This site on a HicB family protein from Yersiniaceae asks a binder to handle two kinds of chemistry at once. A helix exposes valine, isoleucine and phenylalanine side chains that call for nonpolar cover, while the neighbouring strands and loops present carboxylates, an arginine and bare glycine backbone, which are costly to bury without polar partners.

Target sequence: MMRNTIKIDGVTAVITFDPDIEMFRGEFLNLNGGADFYADSVEQLKKEGAISLKVFFDVCKEKEINPFKSFSGKVTTRLSPAYHEALVIASQATGHSINDLLNEGTQLVLKRYEYVI

Starting minibinder, 82 residues: METKEERREKFSELMQFLQKLQAVAFVYGYKEGKEKAEEVFEEKKKEAYELFKELFGDDPKLKKIFEKNLERIKEQLEEFFQ

Backbone model:
Amino acid sequence: MMRNTIKIDGVTAVITFDPDIEMFRGEFLNLNGGADFYADSVEQLKKEGAISLKVFFDVCKEKEINPFKSFSGKVTTRLSPAYHEALVIASQATGHSINDLLNEGTQLVLKRYEYVI
Amino acid sequence: METKEERREKFSELMQFLQKLQAVAFVYGYKEGKEKAEEVFEEKKKEAYELFKELFGDDPKLKKIFEKNLERIKEQLEEFFQ
């Protein structure tokens, strides 16, 4: 589980503290838009987040929009030439595709930041 | 004279208006494009300023918080509809 996240009605929100206004700010992941919310306490975060999410879902329902993003798993990135060459070599040496190696590397990075899939 | 609880309730009312502004502008932008999102945002922003003044007058600390929220919503719309 990522640090500073909470679930509100099954939807994950990232929580940060905004020092300019001295409030907690919540941002929902995986929405087809934004439903950010602010609160001055942890107790109020869940209340305000639930209200914001409901408003977003109600507007989406009225306009017949799917409120959730879909994630295909396709990501485009540019690697340094050195890392690209190393991946090609490792792929041939191990028999794993570059895609497999990148997925394994992604899993290790996410685990390092205490995110578990 | 206004109690702490009454002031919190007014702040929550304003935040709920901004939450709806955010949701409506995103949905219109998604359905009809960036220009519609901007149009809806600016229309609702005027209404938000009217509500802020009704609830809090010209309170400078709360106005700073209110205006930061509006600016953040605008930034998110711009990022989403690049």

The binder met the site with helices 1 and 3. Each round mutated the parent, meaning the best design so far. All structures and binding effects here came from computation, and none was measured.

## Round 1

With tyrosine 30 to serine and arginine 72 to histidine in the sequence, predicted affinity was unchanged. Ser30 lost the packing against target Asn32 and only grazed Ile65. His72 traded a salt bridge to target Glu27 for hydrogen bonds to Arg25 and Asp36, and removed a like charge beside Arg25. Gains and losses may have cancelled, and neither mutation was kept.

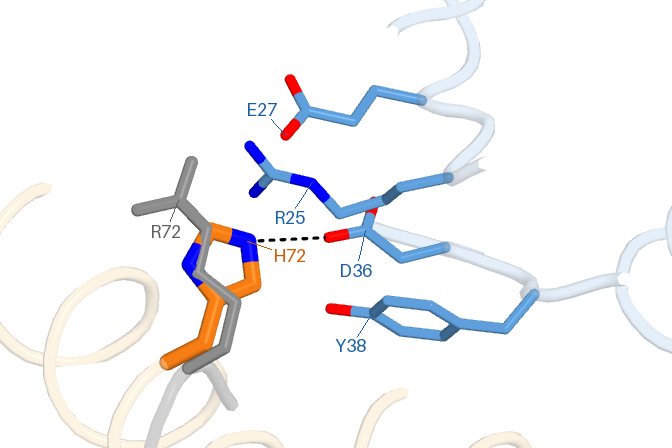
Arginine 72 to histidine near target Arg25, Glu27 and Asp36, with the old side chain gray, the new one orange and target residues blue. Dashes in these pictures mark polar contacts in a single prediction; only those that persist from model to model count as bonds in the text.

## Round 2

Glutamine 22 to threonine left the binder's modelled hold as it was, so the parent stayed. The shorter side chain still touched target Gly34 but gave up Ala35, Asp36 and a hydrogen bond to the Asp36 backbone, suggesting that glutamine had gained little from them.

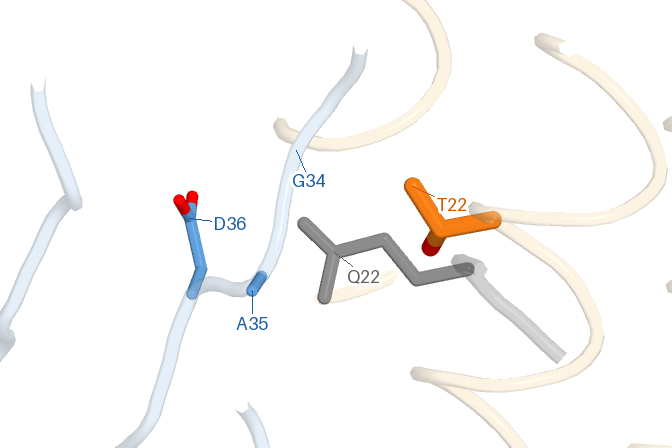
Glutamine 22 to threonine beside target Gly34, Ala35 and Asp36.

## Round 3

Glutamine 19 to tryptophan with valine 27 to alanine made the predicted interaction neither stronger nor weaker. In a shifted pose, Trp19 lay along target Gly34 to Asp36 and hydrogen-bonded to Ser52 and the Asp36 backbone. Ala27 no longer reached target Val59 or Ile65, possibly offsetting that gain. Both were dropped.

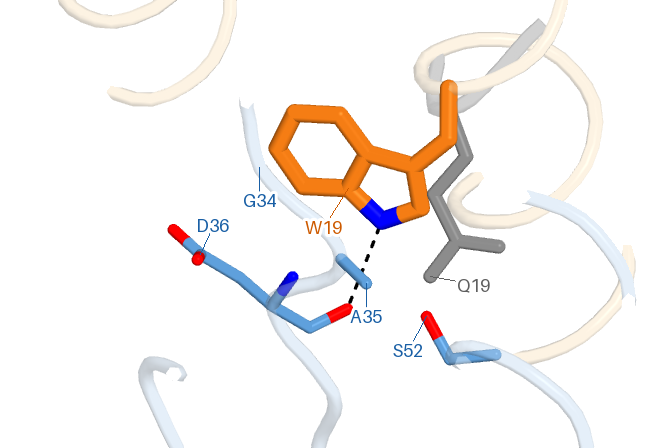
Glutamine 19 to tryptophan near target Gly34, Asp36 and Ser52, with the old binder overlaid on the new pose.

## Round 4

After phenylalanine 11 to threonine and arginine 72 to methionine, affinity was expected to stay put. Thr11 lost contact with target Met23. Met72 rested against target Arg25 and Tyr38, losing the Glu27 salt bridge but also the like-charge pairing with Arg25, which may have compensated. The parent was retained.

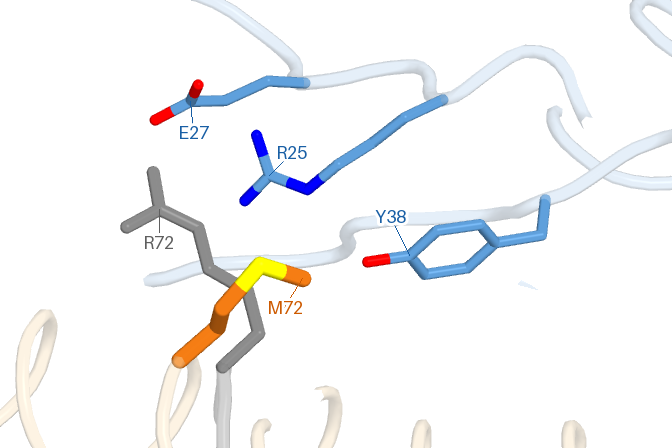
Arginine 72 to methionine among target Arg25, Glu27 and Tyr38.

## Round 5

The variant carrying tyrosine 28 to valine and lysine 68 to histidine was predicted to bind as well as the parent, and was not adopted. Tyr28 had hydrogen-bonded to target Lys63, and Lys68 had paired with target Asp20. The new pose was too uncertain to show what replaced them.

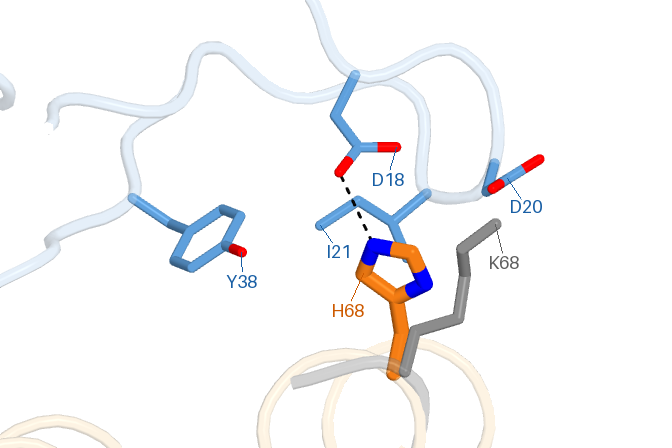
Lysine 68 to histidine near target Asp18, Asp20 and Ile21.

## Round 6

With lysine 20 to arginine in place, the binder matched the parent in predicted affinity and did not replace it. Position 20 moved from target Val55 to Val59 and gained a salt bridge to Glu62. Binder Tyr28 meanwhile let go of target Lys63, perhaps cancelling the benefit.

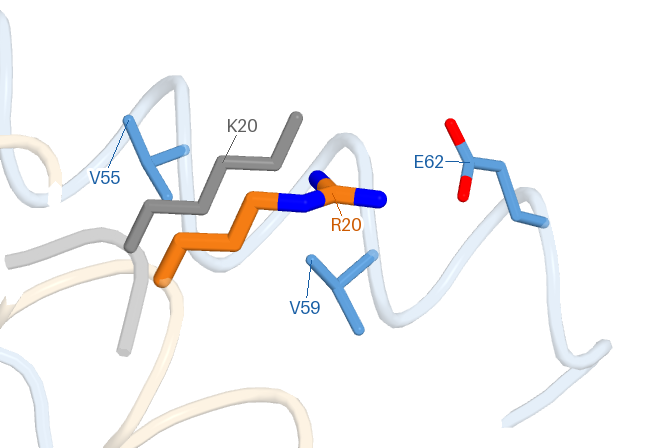
Lysine 20 to arginine beside target Val55, Val59 and Glu62.

## Round 7

Once serine 12 to proline and alanine 23 to glycine were in, predicted affinity was lower, and both were discarded. Ser12 had hydrogen-bonded to target Glu48, and Ala23 had sat against target Phe56. No reliable pose emerged, but proline and glycine both tend to destabilize helices, so either could have unsettled helix 1.

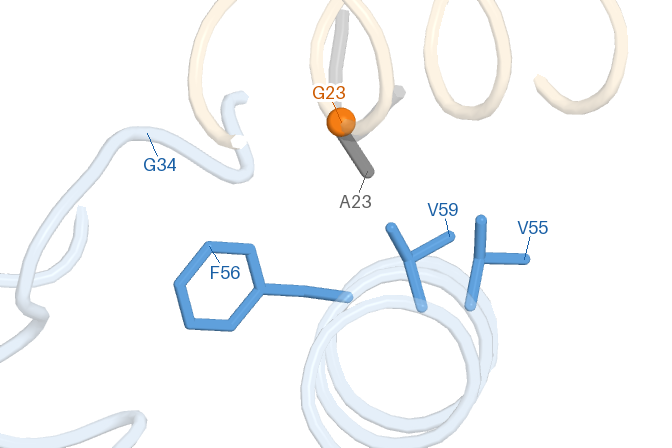
Alanine 23 to glycine near target Val55, Phe56 and Val59.

## Round 8

Serine 12 to alanine with asparagine 69 to glutamine left the computed grip unchanged. Ala12 lost the hydrogen bond to target Glu48, while Gln69 stayed against target Tyr38 and added hydrogen bonds to it and Asp36. This looked like an even trade, and the parent stood.

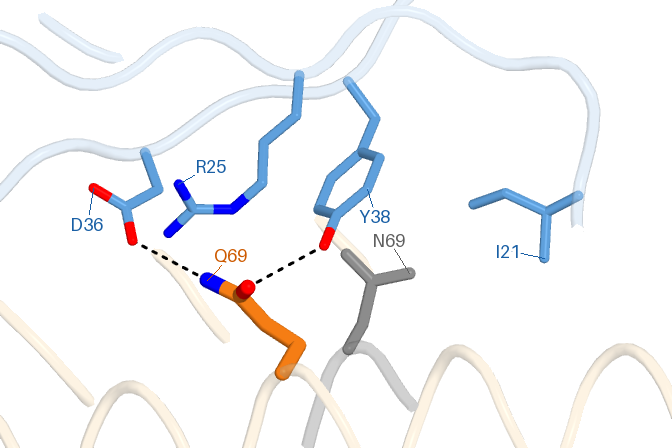
Asparagine 69 to glutamine beside target Asp36 and Tyr38.

## Round 9

Glutamine 16 to arginine plus asparagine 69 to aspartate neither strengthened nor weakened the modelled interaction. Arg16 lost target Ile51, and Asp69 exchanged packing on target Tyr38 for a salt bridge to Arg25. The pose shifted and binder Ala23 left target Phe56, so the new charge pair may only have covered the losses. Neither mutation went forward.

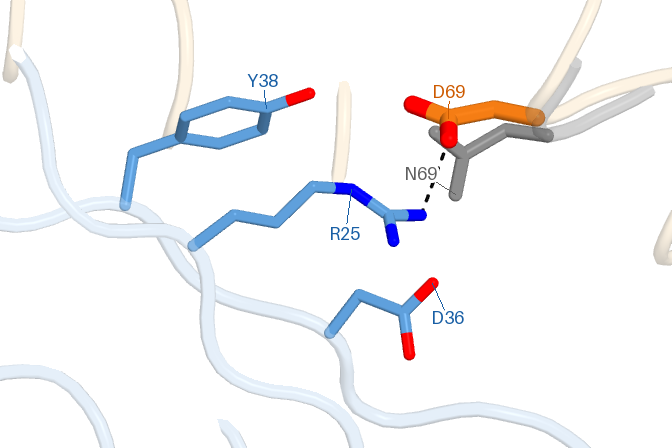
Asparagine 69 to aspartate near target Arg25 and Tyr38, with the old binder overlaid on the new pose.

## Round 10

With arginine 8 to phenylalanine and lysine 31 to glutamine, affinity was expected to hold steady. Phe8 replaced a salt bridge to target Asp40 with packing against Met23, Asp40 and Gln44. Gln31 preserved the hydrogen bond to the backbone of target Lys63, which apparently needed no positive charge. The parent stayed.

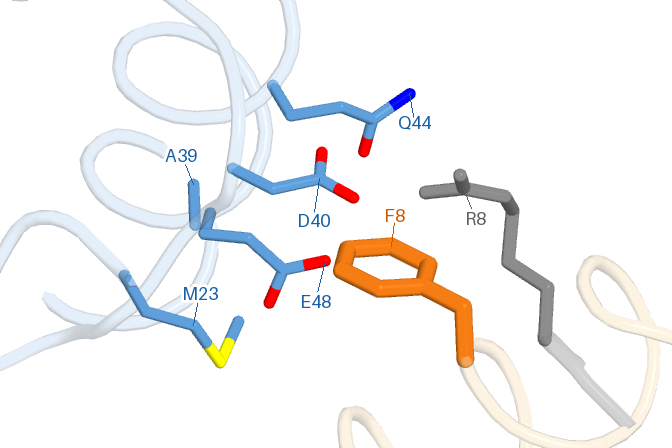
Arginine 8 to phenylalanine among target Met23, Asp40 and Gln44.

## Round 11

Phenylalanine 80 to tyrosine gave an equally effective binder by prediction and was not kept. Phe80 had leaned on target Asn32, but the variant could not be placed confidently, leaving the role of the added hydroxyl unknown.

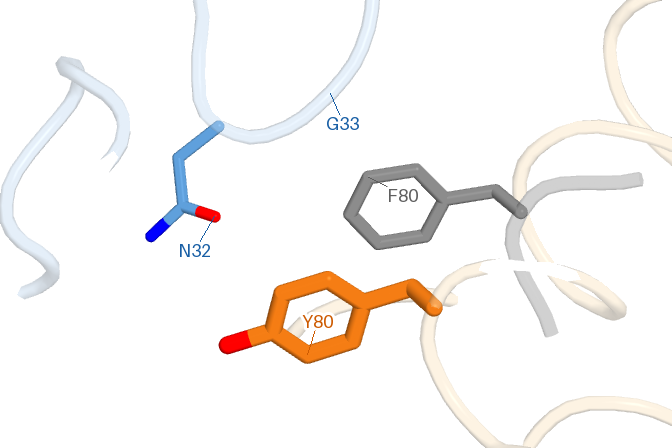
Phenylalanine 80 to tyrosine beside target Asn32 and Gly33.

## Round 12

With lysine 20 to tyrosine and glutamine 22 to arginine, the binder was predicted to outperform the parent by a wide margin, and it became the new parent. Tyr20 covered both target Val55 and Val59, where lysine had reached only Val55. Arg22 gave up a backbone hydrogen bond for salt bridges to target Glu27 and Asp36, despite lying near Arg25, and binder Gln19 took up a bond to the Asp36 backbone.

A ring over exposed valines and a cation between carboxylates both plausibly suited the surface. Neither was tested alone, so the credit could not be divided.

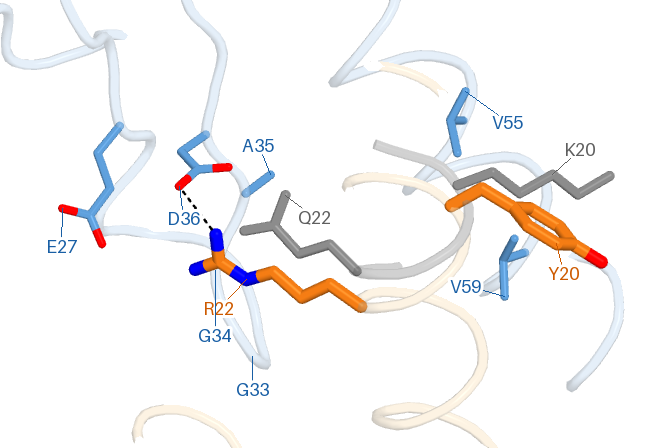
Glutamine 22 to arginine and lysine 20 to tyrosine with target Glu27, Asp36, Val55 and Val59.

## Round 13

Once tyrosine 30 to glutamine was added, predicted affinity was higher, and the mutation was carried forward. Gln30 kept the packing against target Ile65 and hydrogen-bonded to both the backbone and side chain of Asn32. An amide can donate and accept hydrogen bonds, which probably suited this loop well enough to outweigh some lost packing by binder Arg22 and Phe26.

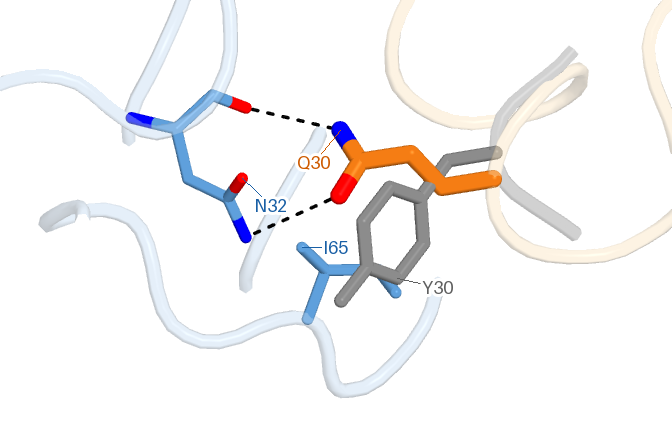
Tyrosine 30 to glutamine beside target Asn32 and Ile65.

## Round 14

Methionine 15 to lysine with leucine 62 to isoleucine tightened the modelled hold, and both joined the parent. Met15 had rested on target Tyr38, whereas Lys15 hydrogen-bonded to that residue's backbone and formed a salt bridge with Glu48. Binder position 62 made no lasting target contact before or after, but binder Lys64 gained a bond to the target Asp20 backbone, and binder Lys68 paired with target Asp18. Lys15 offered the more direct explanation, though Ile62 may have adjusted helix 3.

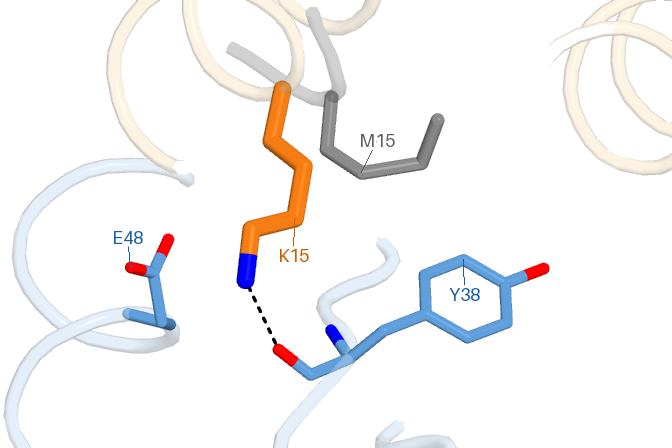
Methionine 15 to lysine beside target Tyr38 and Glu48.

## Round 15

Alanine 23 to phenylalanine made the predicted interaction far weaker and was rejected. The alanine methyl had nestled against target Phe56 and Val59. The variant had no trustworthy pose, but a likely reading is that the ring lacked room between the helices.

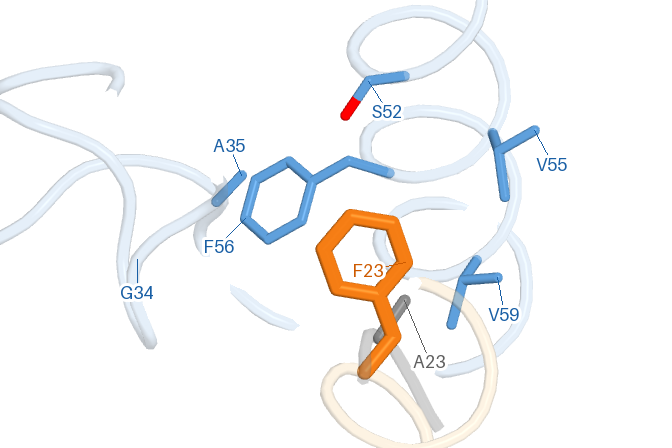
Alanine 23 to phenylalanine near target Val55, Phe56 and Val59.

## Round 16

After glutamine 16 to histidine, expected affinity stayed level, so the parent remained. His16 kept target Ile51 and added a hydrogen bond to Glu48. Binder Gln19, however, lost its bonds to the backbone of target Gly34 and Ser52, possibly evening things out.

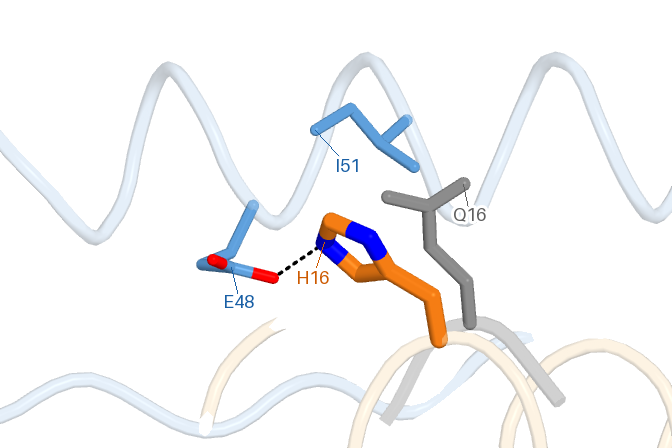
Glutamine 16 to histidine beside target Glu48 and Ile51.

## Round 17

The variant with arginine 8 to leucine and phenylalanine 26 to histidine was a weaker predicted binder and was set aside. Arg8 had only brushed target Gln44, and Leu8 made no stable contact. His26 lay on target Gly33 as phenylalanine had, while binder Lys31 lost its bond to the target Lys63 backbone. These small changes did not clearly explain the decline.

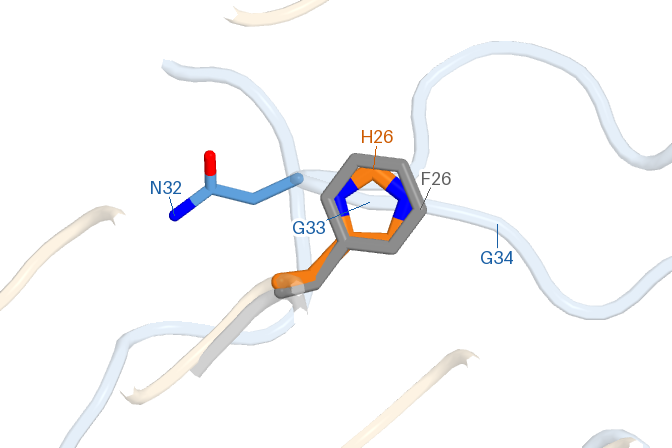
Phenylalanine 26 to histidine along target Asn32, Gly33 and Gly34.

## Round 18

With lysine 15 to isoleucine and phenylalanine 80 to asparagine, the binder fell far short of the parent in predicted affinity, and neither was kept. Ile15 could not make lysine's bonds to target Glu48 and Tyr38, and Asn80 left target Asn32 and scarcely reached Gly33. Binder Gln19 also moved from target Gly34 and Ser52 to Asp36. Either mutation, or both, could have been responsible.

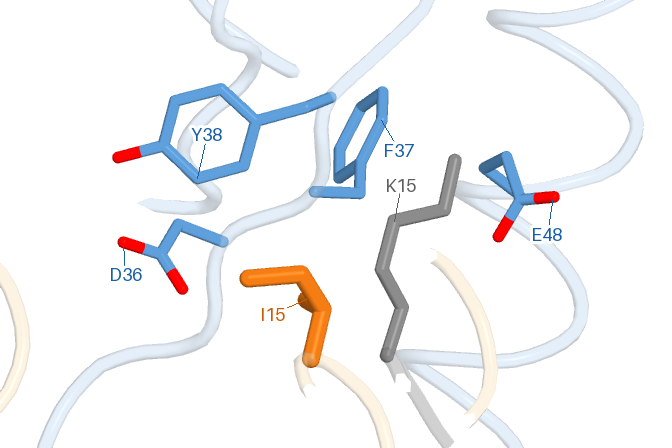
Lysine 15 to isoleucine near target Asp36, Tyr38 and Glu48.

## What the predictions favored

The best design came from round 14 and was predicted to bind far better than the start. It carried Lys15, Tyr20, Arg22, Gln30 and Ile62.

Final sequence: METKEERREKFSELKQFLQYLRAVAFVYGQKEGKEKAEEVFEEKKKEAYELFKELFGDDPKIKKIFEKNLERIKEQLEEFFQ

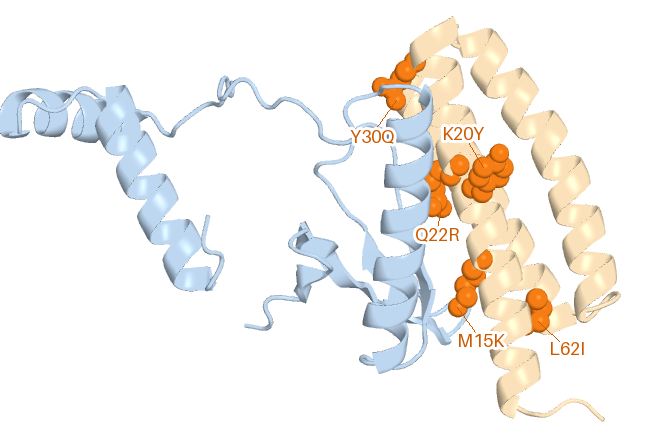
The final complex, with the target pale blue, the binder pale orange and side chains that differ from the start as orange spheres.

Against the target's helix, the predictions favored nonpolar cover of the appropriate size: an aromatic at binder position 20 over Val55 and Val59, and a small alanine at 23 against Phe56. Binder Val27 extended that cover to target Ile65.

On the polar side, they favored a cation at binder position 15 for target Glu48, an amide at 30 for the Asn32 backbone, and arginine at 22 near Asp36, although its salt bridges did not persist in the final model. Binder Gln19 and Lys31 bonded to target backbone, while Lys68 and Arg72 paired with target carboxylates. Of the retained mutations, only Gln30 was tested alone.

The predictions argued most directly against bulk at binder position 23. Paired mutations also cautioned against helix breakers in helix 1, removing the charge at 15, and replacing Phe26 or Phe80 with smaller polar residues.